A phenylalanine on a strand of the target lay beside a helix bearing histidine, arginine and methionine, giving the binding site a partly oily, partly polar surface. The target was the ribosome maturation factor RimP C-terminal domain-containing protein from Aneurinibacillus migulanus.

Target sequence: MGFKKAHMNRMSSVFQSHIGKNVKIKTKDRKIHEGYIEKIDNENVYVAVPRTKKAEKKIKTNGNRFRRRHFTSTVVPLTSIGAFWLD

Starting binder, a helical protein of 66 residues: SSEEERAAQIALRIAQRAAEGLESPEEIERFMRALRRLKRRFPNNDELSAQLESALFWLEEELERQ

The two are predicted to dock like this:
């Protein structure tokens, strides 16, 4: 197994153990996705990102609680991830 | 665990600096050495390792771009 594949597997495992928790992801094109980890598959992590500044405040004050109508599901390819922060 | 918490904060700080864009190859190489040192110090922490590896891969790509 190659080094990049081992890294992808480790990152995937860490995300899977943090489903429902907050994550901040900066992609290699320097875009930032901050929200809750909804799920992960072999290629992507799925992040619930707040639609408004009001929902953004709820993430920071209420932990992992969210309602889907206030969040957009964003697909982030695992290969696009540069840096990430958990909890 | 306080040692690991401090290392995690250092890694996050380095990752934030890398995310903001580094100006020189020498600066990139310096951060890569620091991240590799942290990875060797705490090899059994999967969360920290994943964060350090992600930052290292990103810095390697940035170095190749310059």
């Amino acid at each position: 197994m190659g080094f990049k594949k081992a890294h992808m597997n480790r990152m995937s495992s860490v995300f899977q153990s943090h489903i429902g928790k907050n994550v901040k992801i900066k992609t290699k094109d320097r875009k930032i996705h901050e929200g809750y980890i909804e799920k992960i598959d072999n290629e992507n992590v799925y992040v619930a990102v707040p639609r408004t500044k009001k929902a953004e405040k709820k993430i920071k004050t209420n932990g992992n609680r969210f309602r889907r109508r206030h969040f957009t599901s964003t697909v982030v390819p695992l290969t696009s991830i540069g840096a990430f922060w958990l909890d | 665990s306080s040692e690991e918490e401090r290392a995690a904060q250092i890694a996050l700080r380095i990752a934030q600096r890398a995310a903001e864009g580094l100006e020189s190859p020498e600066e990139i190489e310096r951060f890569m050495r620091a991240l590799r040192r942290l990875k060797r110090r705490f090899p059994n922490n999967d969360e920290l390792s994943a964060q350090l590896e992600s930052a290292l891969f990103w810095l390697e790509e940035e170095l190749e771009r310059q």

The binder's third helix laid A50, Q51 and S54 against that phenylalanine, target F84, while its first helix reached target K26, R30 and W85. Each variant was made from and compared with the best design so far, called the template. All structures and binding effects described here, however believable, were computed rather than measured.

## Variant 1

The mutations E to Q at position 20, S to P at position 54 and E to Y at position 61 gave a poorer predicted binder than the start, which remained the template. Binder S54 had hydrogen-bonded to the backbone of target G82, E61 had formed a salt bridge with target K28, and E20 had only grazed target R30. The variant could not be placed reliably on the target. Proline lacks the amide hydrogen a helix needs, so it may have distorted the third helix, although it was not tested alone.

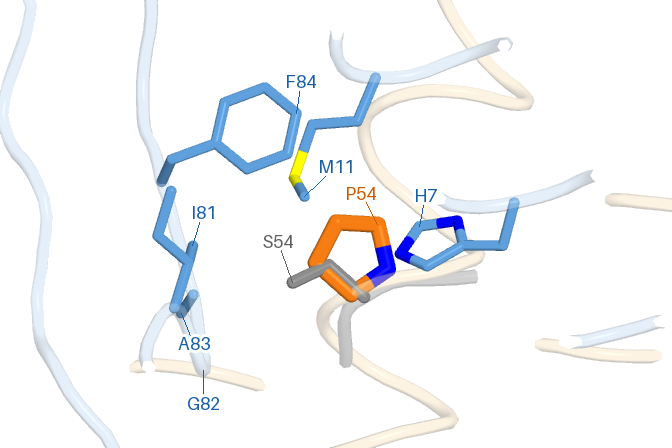
S to P at position 54, overlaid on the earlier pose near target G82 and F84, with the old side chain gray, the new one orange and target residues blue. Each close-up shows one of several predicted models, with close polar atoms joined by dashes; the text goes by what most predictions agree on, which may be fewer bonds.

## Variant 2

With S to T at position 54 as its only mutation, this variant ranked higher and became the template. Serine had bonded to the backbone of target G82 and rested on F84. Threonine instead hydrogen-bonded to target H7 and lay against I81 and G82. Its extra methyl group probably helped it fill the space between the target's helix and strand while keeping a hydroxyl available. Binder K39 also ceased to sit near the similarly charged target R10.

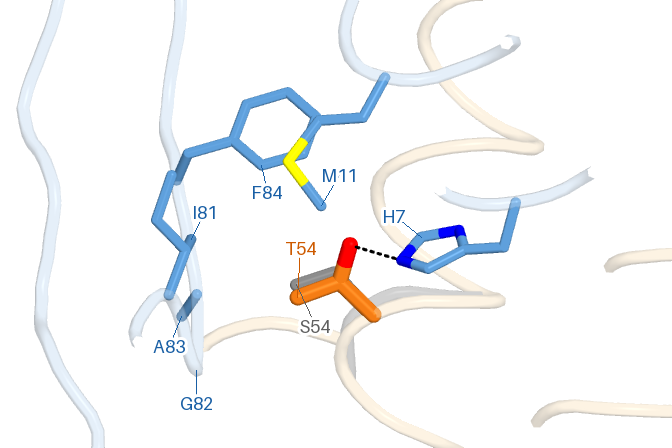
S to T at position 54, among target H7, I81, G82 and F84.

## Variant 3

Changing A to W at position 19 and E to R at position 61 lowered the ranking, and neither mutation was kept. The tryptophan, like the alanine before it, made only glancing contact. At position 61, a salt bridge with target K28 gave way to a positive charge beside that lysine. Repulsion was a likely cause, though binder F57 also lost its packing against target K4 and H7.

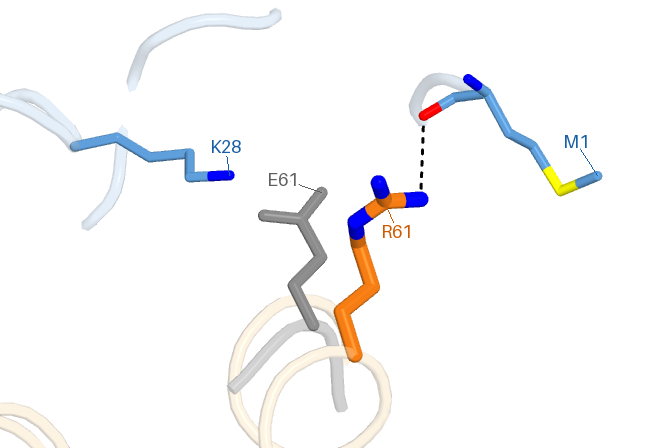
E to R at position 61, beside target K28.

## Variant 4

This variant combined E to R at position 29, A to V at position 50 and T to S at position 54, and it ranked lower than the template. Position 29 made no lasting target contact in either form. Valine extended the packing at position 50 to target M11 and V14, while serine gave up the hydrogen bond to target H7 and turned back to the strand. Since threonine had already outranked serine on its own, that reversal was the likeliest cost.

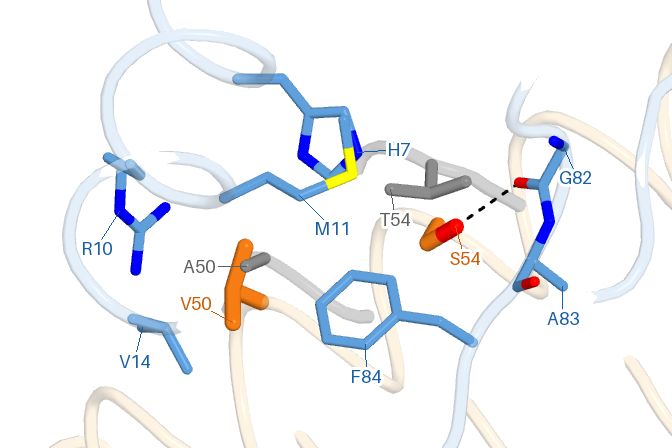
T to S at position 54 and A to V at position 50, with target H7, M11, V14 and F84.

## Variant 5

A far poorer predicted binder resulted from A to D at position 50 together with E to S at position 53. In the template, A50 lay against target R10 and F84, and E53 hydrogen-bonded to target H7 and paired with R10. No dependable model of the new complex emerged. Burying a carboxylate beside an aromatic ring is costly because it must shed water, which may explain part of the decline.

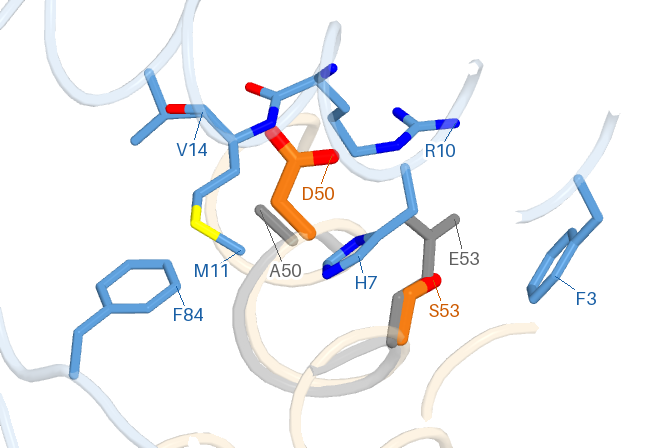
A to D at position 50 and E to S at position 53, overlaid on the earlier pose near target H7, R10 and F84.

## Variant 6

The mutations L to K at position 12, D to F at position 46 and E to V at position 47 ranked lower as a set and were dropped. Binder K12 still met target W85 but no longer A83, and V47 kept target V14 but not L86. Binder F46 spread over target R10, S13 and V14 at the expense of the salt bridge to R10. The new packing apparently did not repay these losses.

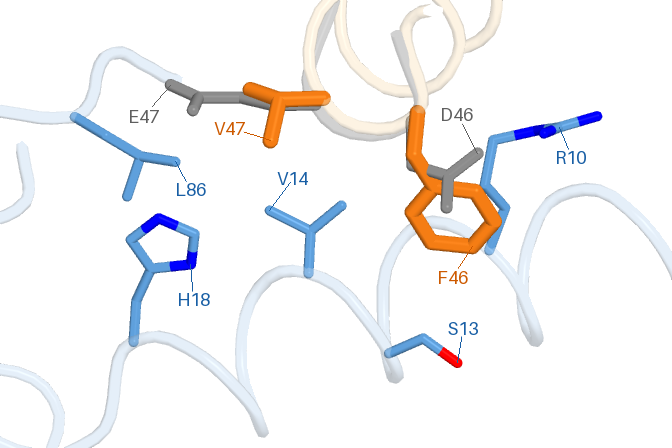
E to V at position 47 and D to F at position 46, with target R10, S13, V14 and L86.

## Variant 7

Pairing A to H at position 11 with A to V at position 50 produced a better predicted binder, and both mutations joined T54 in the template. Position 11 made no persistent contact before or after. Where alanine at position 50 had touched target R10 and F84, valine also reached M11 and V14. Fuller occupation of this largely hydrophobic pocket was the probable benefit, although valine was not isolated. In variant 4, its companion mutations may have masked the same benefit.

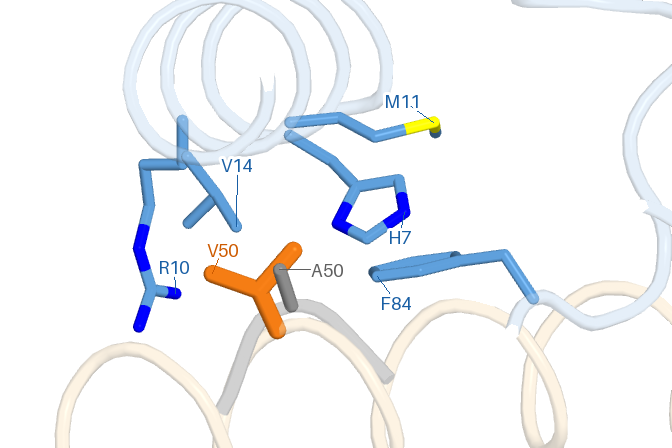
A to V at position 50, among target R10, M11, V14 and F84.

## Variant 8

A single mutation, E to V at position 53, left the ranking about level and was not adopted. Glutamate's hydrogen bond to target H7 and salt bridge to R10 were replaced by simple packing on H7, and binder W58 gained contact with target K26. The polar bonds thus seemed replaceable, as is often true near water, which competes for the same groups.

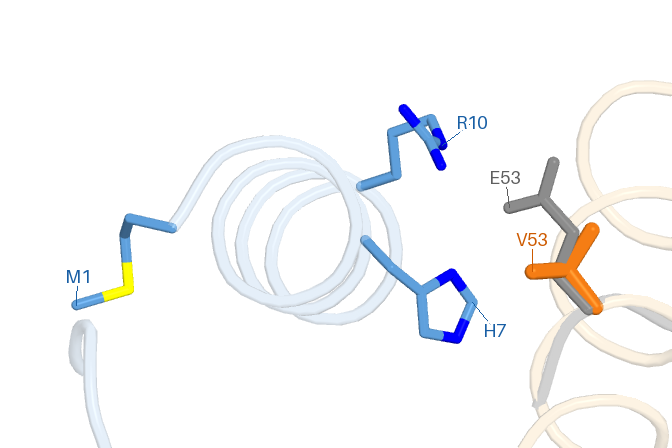
E to V at position 53, beside target H7 and R10.

## Variant 9

With A to H at position 15, A to Q at position 19 and E to R at position 60, the design ranked about the same, so the template stood. Binder H15 and H11 now leaned on target W85, Q19 brushed target K26, and position 60 stayed out of the interface. Meanwhile, binder Q51 and E53 lost their hydrogen bonds to the target's F84 backbone and H7, respectively. Gains on the first helix may have been cancelled on the third.

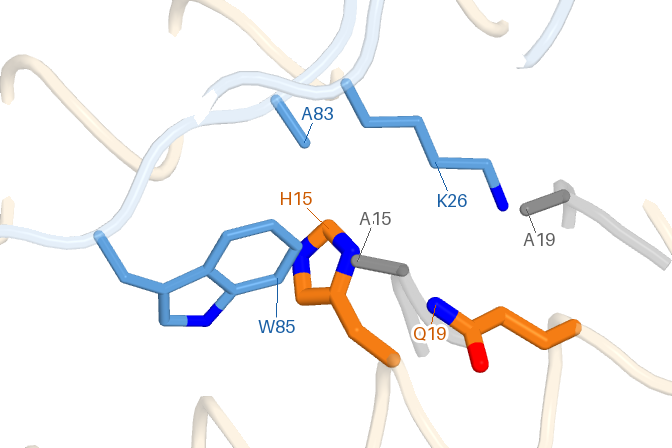
A to H at position 15 and A to Q at position 19, near target K26 and W85, with the old binder overlaid on the new pose.

## Variant 10

Mutating V to E at position 50 and Q to R at position 51 sent the ranking far lower. Binder V50 had filled the pocket beside target F84, and Q51 had both packed against F84 and bonded to its backbone. The variant had no trustworthy placement. As in variant 5, an acid was probably ill suited to the pocket despite the nearby target R10, but the new arginine could have contributed.

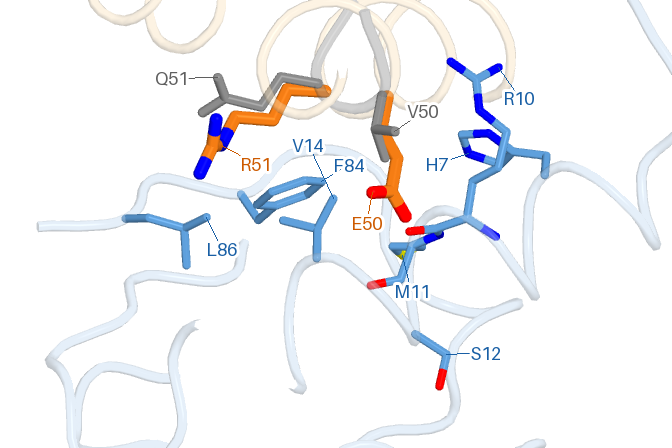
V to E at position 50 and Q to R at position 51, overlaid on the earlier pose near target R10, M11, V14 and F84.

## Variant 11

The combination of A to L at position 19 and E to A at position 53 was a comparable predicted binder and did not displace the template. Binder L19 gained a backbone hydrogen bond to target R30, whereas A53 scarcely reached target H7 and had no salt bridge to R10. Glutamate again appeared dispensable, although the new bond may have offset its loss.

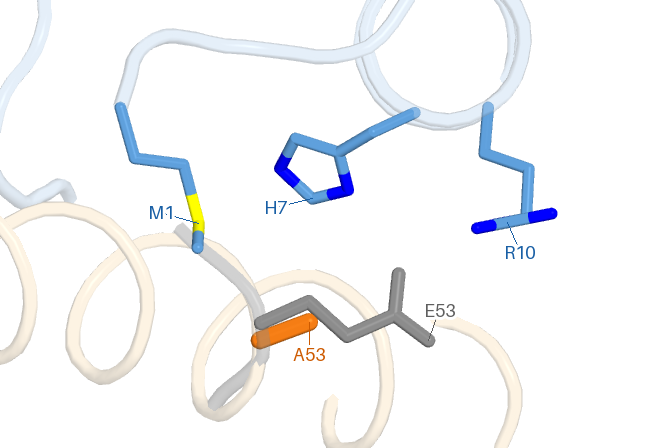
E to A at position 53, beside target H7 and R10.

## Variant 12

This variant carried A to E at position 19, Q to W at position 51 and W to Q at position 58, and it ranked far lower. Binder A19 had made no stable contact, but Q51 had held target F84 and W58 had covered target K28 and G82. The new arrangement was too uncertain to interpret. Crowding at position 51 and loss of the broad ring at position 58 were both plausible causes.

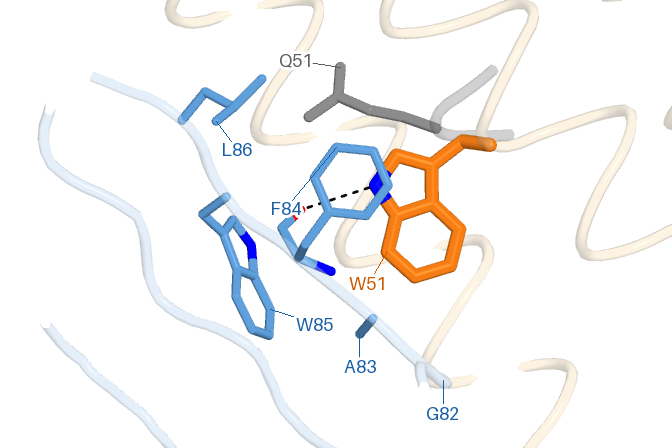
Q to W at position 51, along target residues G82 to L86.

## Variant 13

On its own, V to F at position 50 made a far poorer predicted binder. The ring touched everything valine had, and target H7 as well. Its neighbours suffered, however: Q51 lost its bond to the target F84 backbone, E53 its bond to target H7, and T54 its packing on target I81. Phenylalanine probably overfilled the pocket and unseated the helix, and a new salt bridge from binder E62 to target R30 did not compensate.

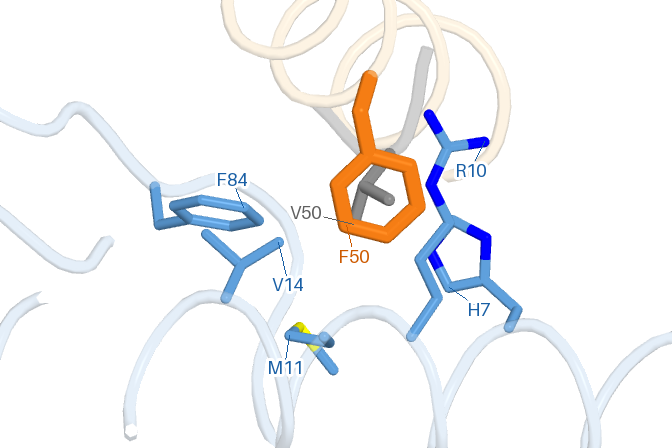
V to F at position 50, among target H7, R10, M11, V14 and F84.

## Variant 14

The lone mutation E to N at position 53 ranked far lower. Glutamate had bonded to target H7 and R10, and with asparagine no convincing complex was obtained. Those contacts did not explain the result, because valine and alanine had been tolerated without the same bonds. Asparagine's weak preference for helices was one possible reason.

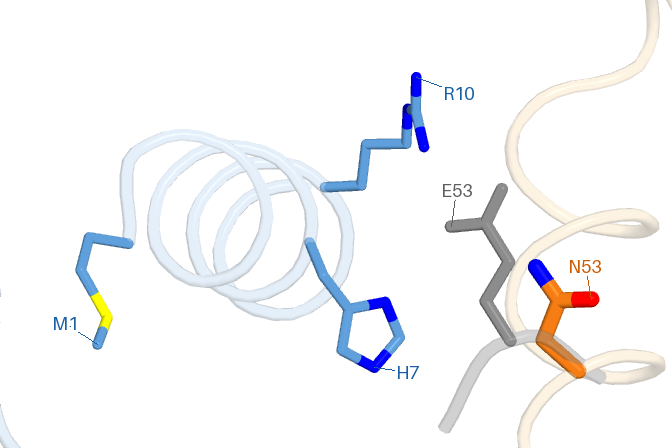
E to N at position 53, beside target H7 and R10.

## Variant 15

Together, V to T at position 50, F to R at position 57 and W to Y at position 58 yielded a poorer predicted binder. Binder T50 and Y58 kept their predecessors' partners. Binder R57 retained target H7 but not K4, and E61 lost its salt bridge to that lysine. A hydroxyl in the oily pocket, a positive charge near target K4 or the smaller ring at position 58 could each have been responsible.

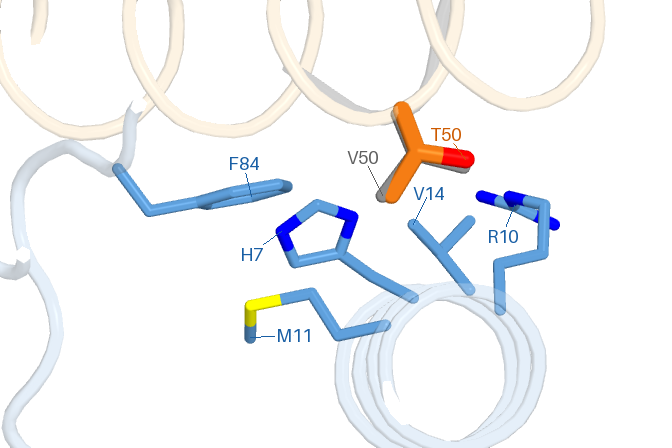
V to T at position 50, among target R10, M11, V14 and F84.

## Variant 16

The mutations A to S at position 19, E to L at position 53 and A to T at position 55 ranked far higher, and all entered the template. Where alanine had made no regular contact, S19 hydrogen-bonded to target K26, made a backbone hydrogen bond to R30 and packed on both. Binder L53 exchanged polar bonds for packing on target H7. Position 55, formerly just skimming target G82, now hydrogen-bonded to its backbone, including a link between the main chains. Binder H11 and A15 also settled against target W85, with H11 adding a hydrogen bond.

The gain may have come from anchoring the first and third helices at once, but no single mutation could be credited.

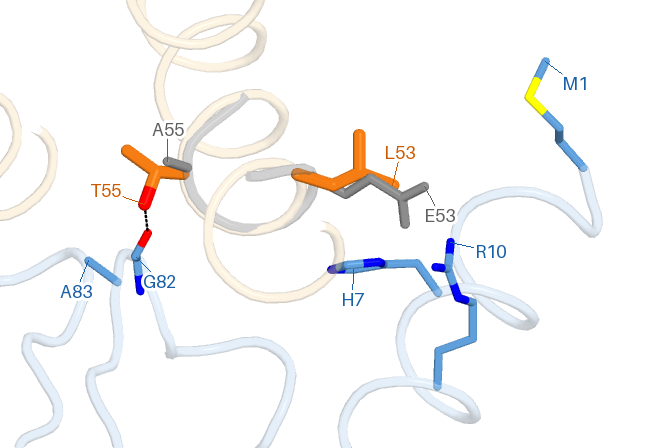
E to L at position 53 and A to T at position 55, with target H7, R10, G82 and A83.

## Variant 17

Introducing S to F at position 19, L to E at position 53 and F to D at position 57 gave a far poorer predicted binder. Binder F19 only skirted target K26 and R30, without serine's hydrogen bonds, and H11 let go of target W85. Binder E53 recovered the salt bridge to target R10, but D57 hardly met target H7, where phenylalanine had covered F3, K4 and H7. Looser contact along both helices probably outweighed the restored charge pair.

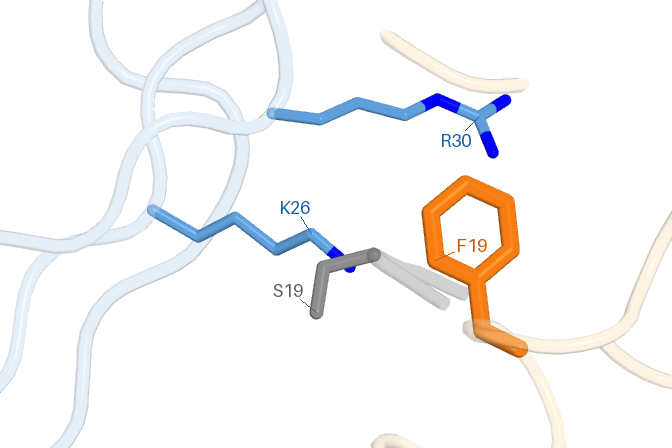
S to F at position 19, near target K26 and R30, with the old binder overlaid on the new pose.

## The design and its interface

The best design was variant 16, a far better predicted binder than the start, with a confidently modelled interface. It carried H11, S19, V50, L53, T54 and T55 in place of the original residues.

Final sequence: SSEEERAAQIHLRIAQRASEGLESPEEIERFMRALRRLKRRFPNNDELSVQLLTTLFWLEEELERQ

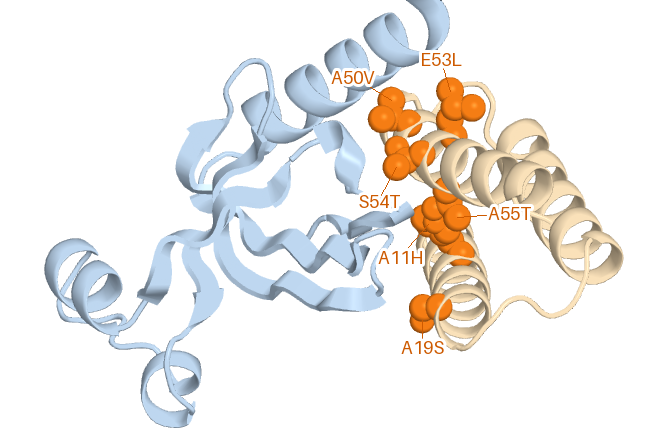
The whole final complex, with the target pale blue, the binder pale orange and side chains that differ from the start as orange spheres.

The predictions favored a binder whose third helix carried a compact hydrophobic residue at position 50, fitted among target R10, M11, V14 and F84. They also favored threonine at position 54, spanning target H7 and the strand, the only improvement isolated by a single mutation. Around these, the best design had glutamine at 51 on target F84, leucine at 53 on target H7 and threonine at 55 bonded to target G82. Aromatic residues at 57 and 58 lay against target K4 and K28, respectively, and glutamate at 61 paired with both lysines. On the first helix, a small polar residue at 19 engaged target K26 and R30, while positions 11, 12 and 15 gathered around target W85.

The predictions most clearly disfavored phenylalanine at 50 and asparagine at 53. With less certainty, because the mutations came in groups, they also argued against acids at 50, bulky replacements at 51, proline at 54, loss of the rings at 57 and 58, and a positive charge at 61.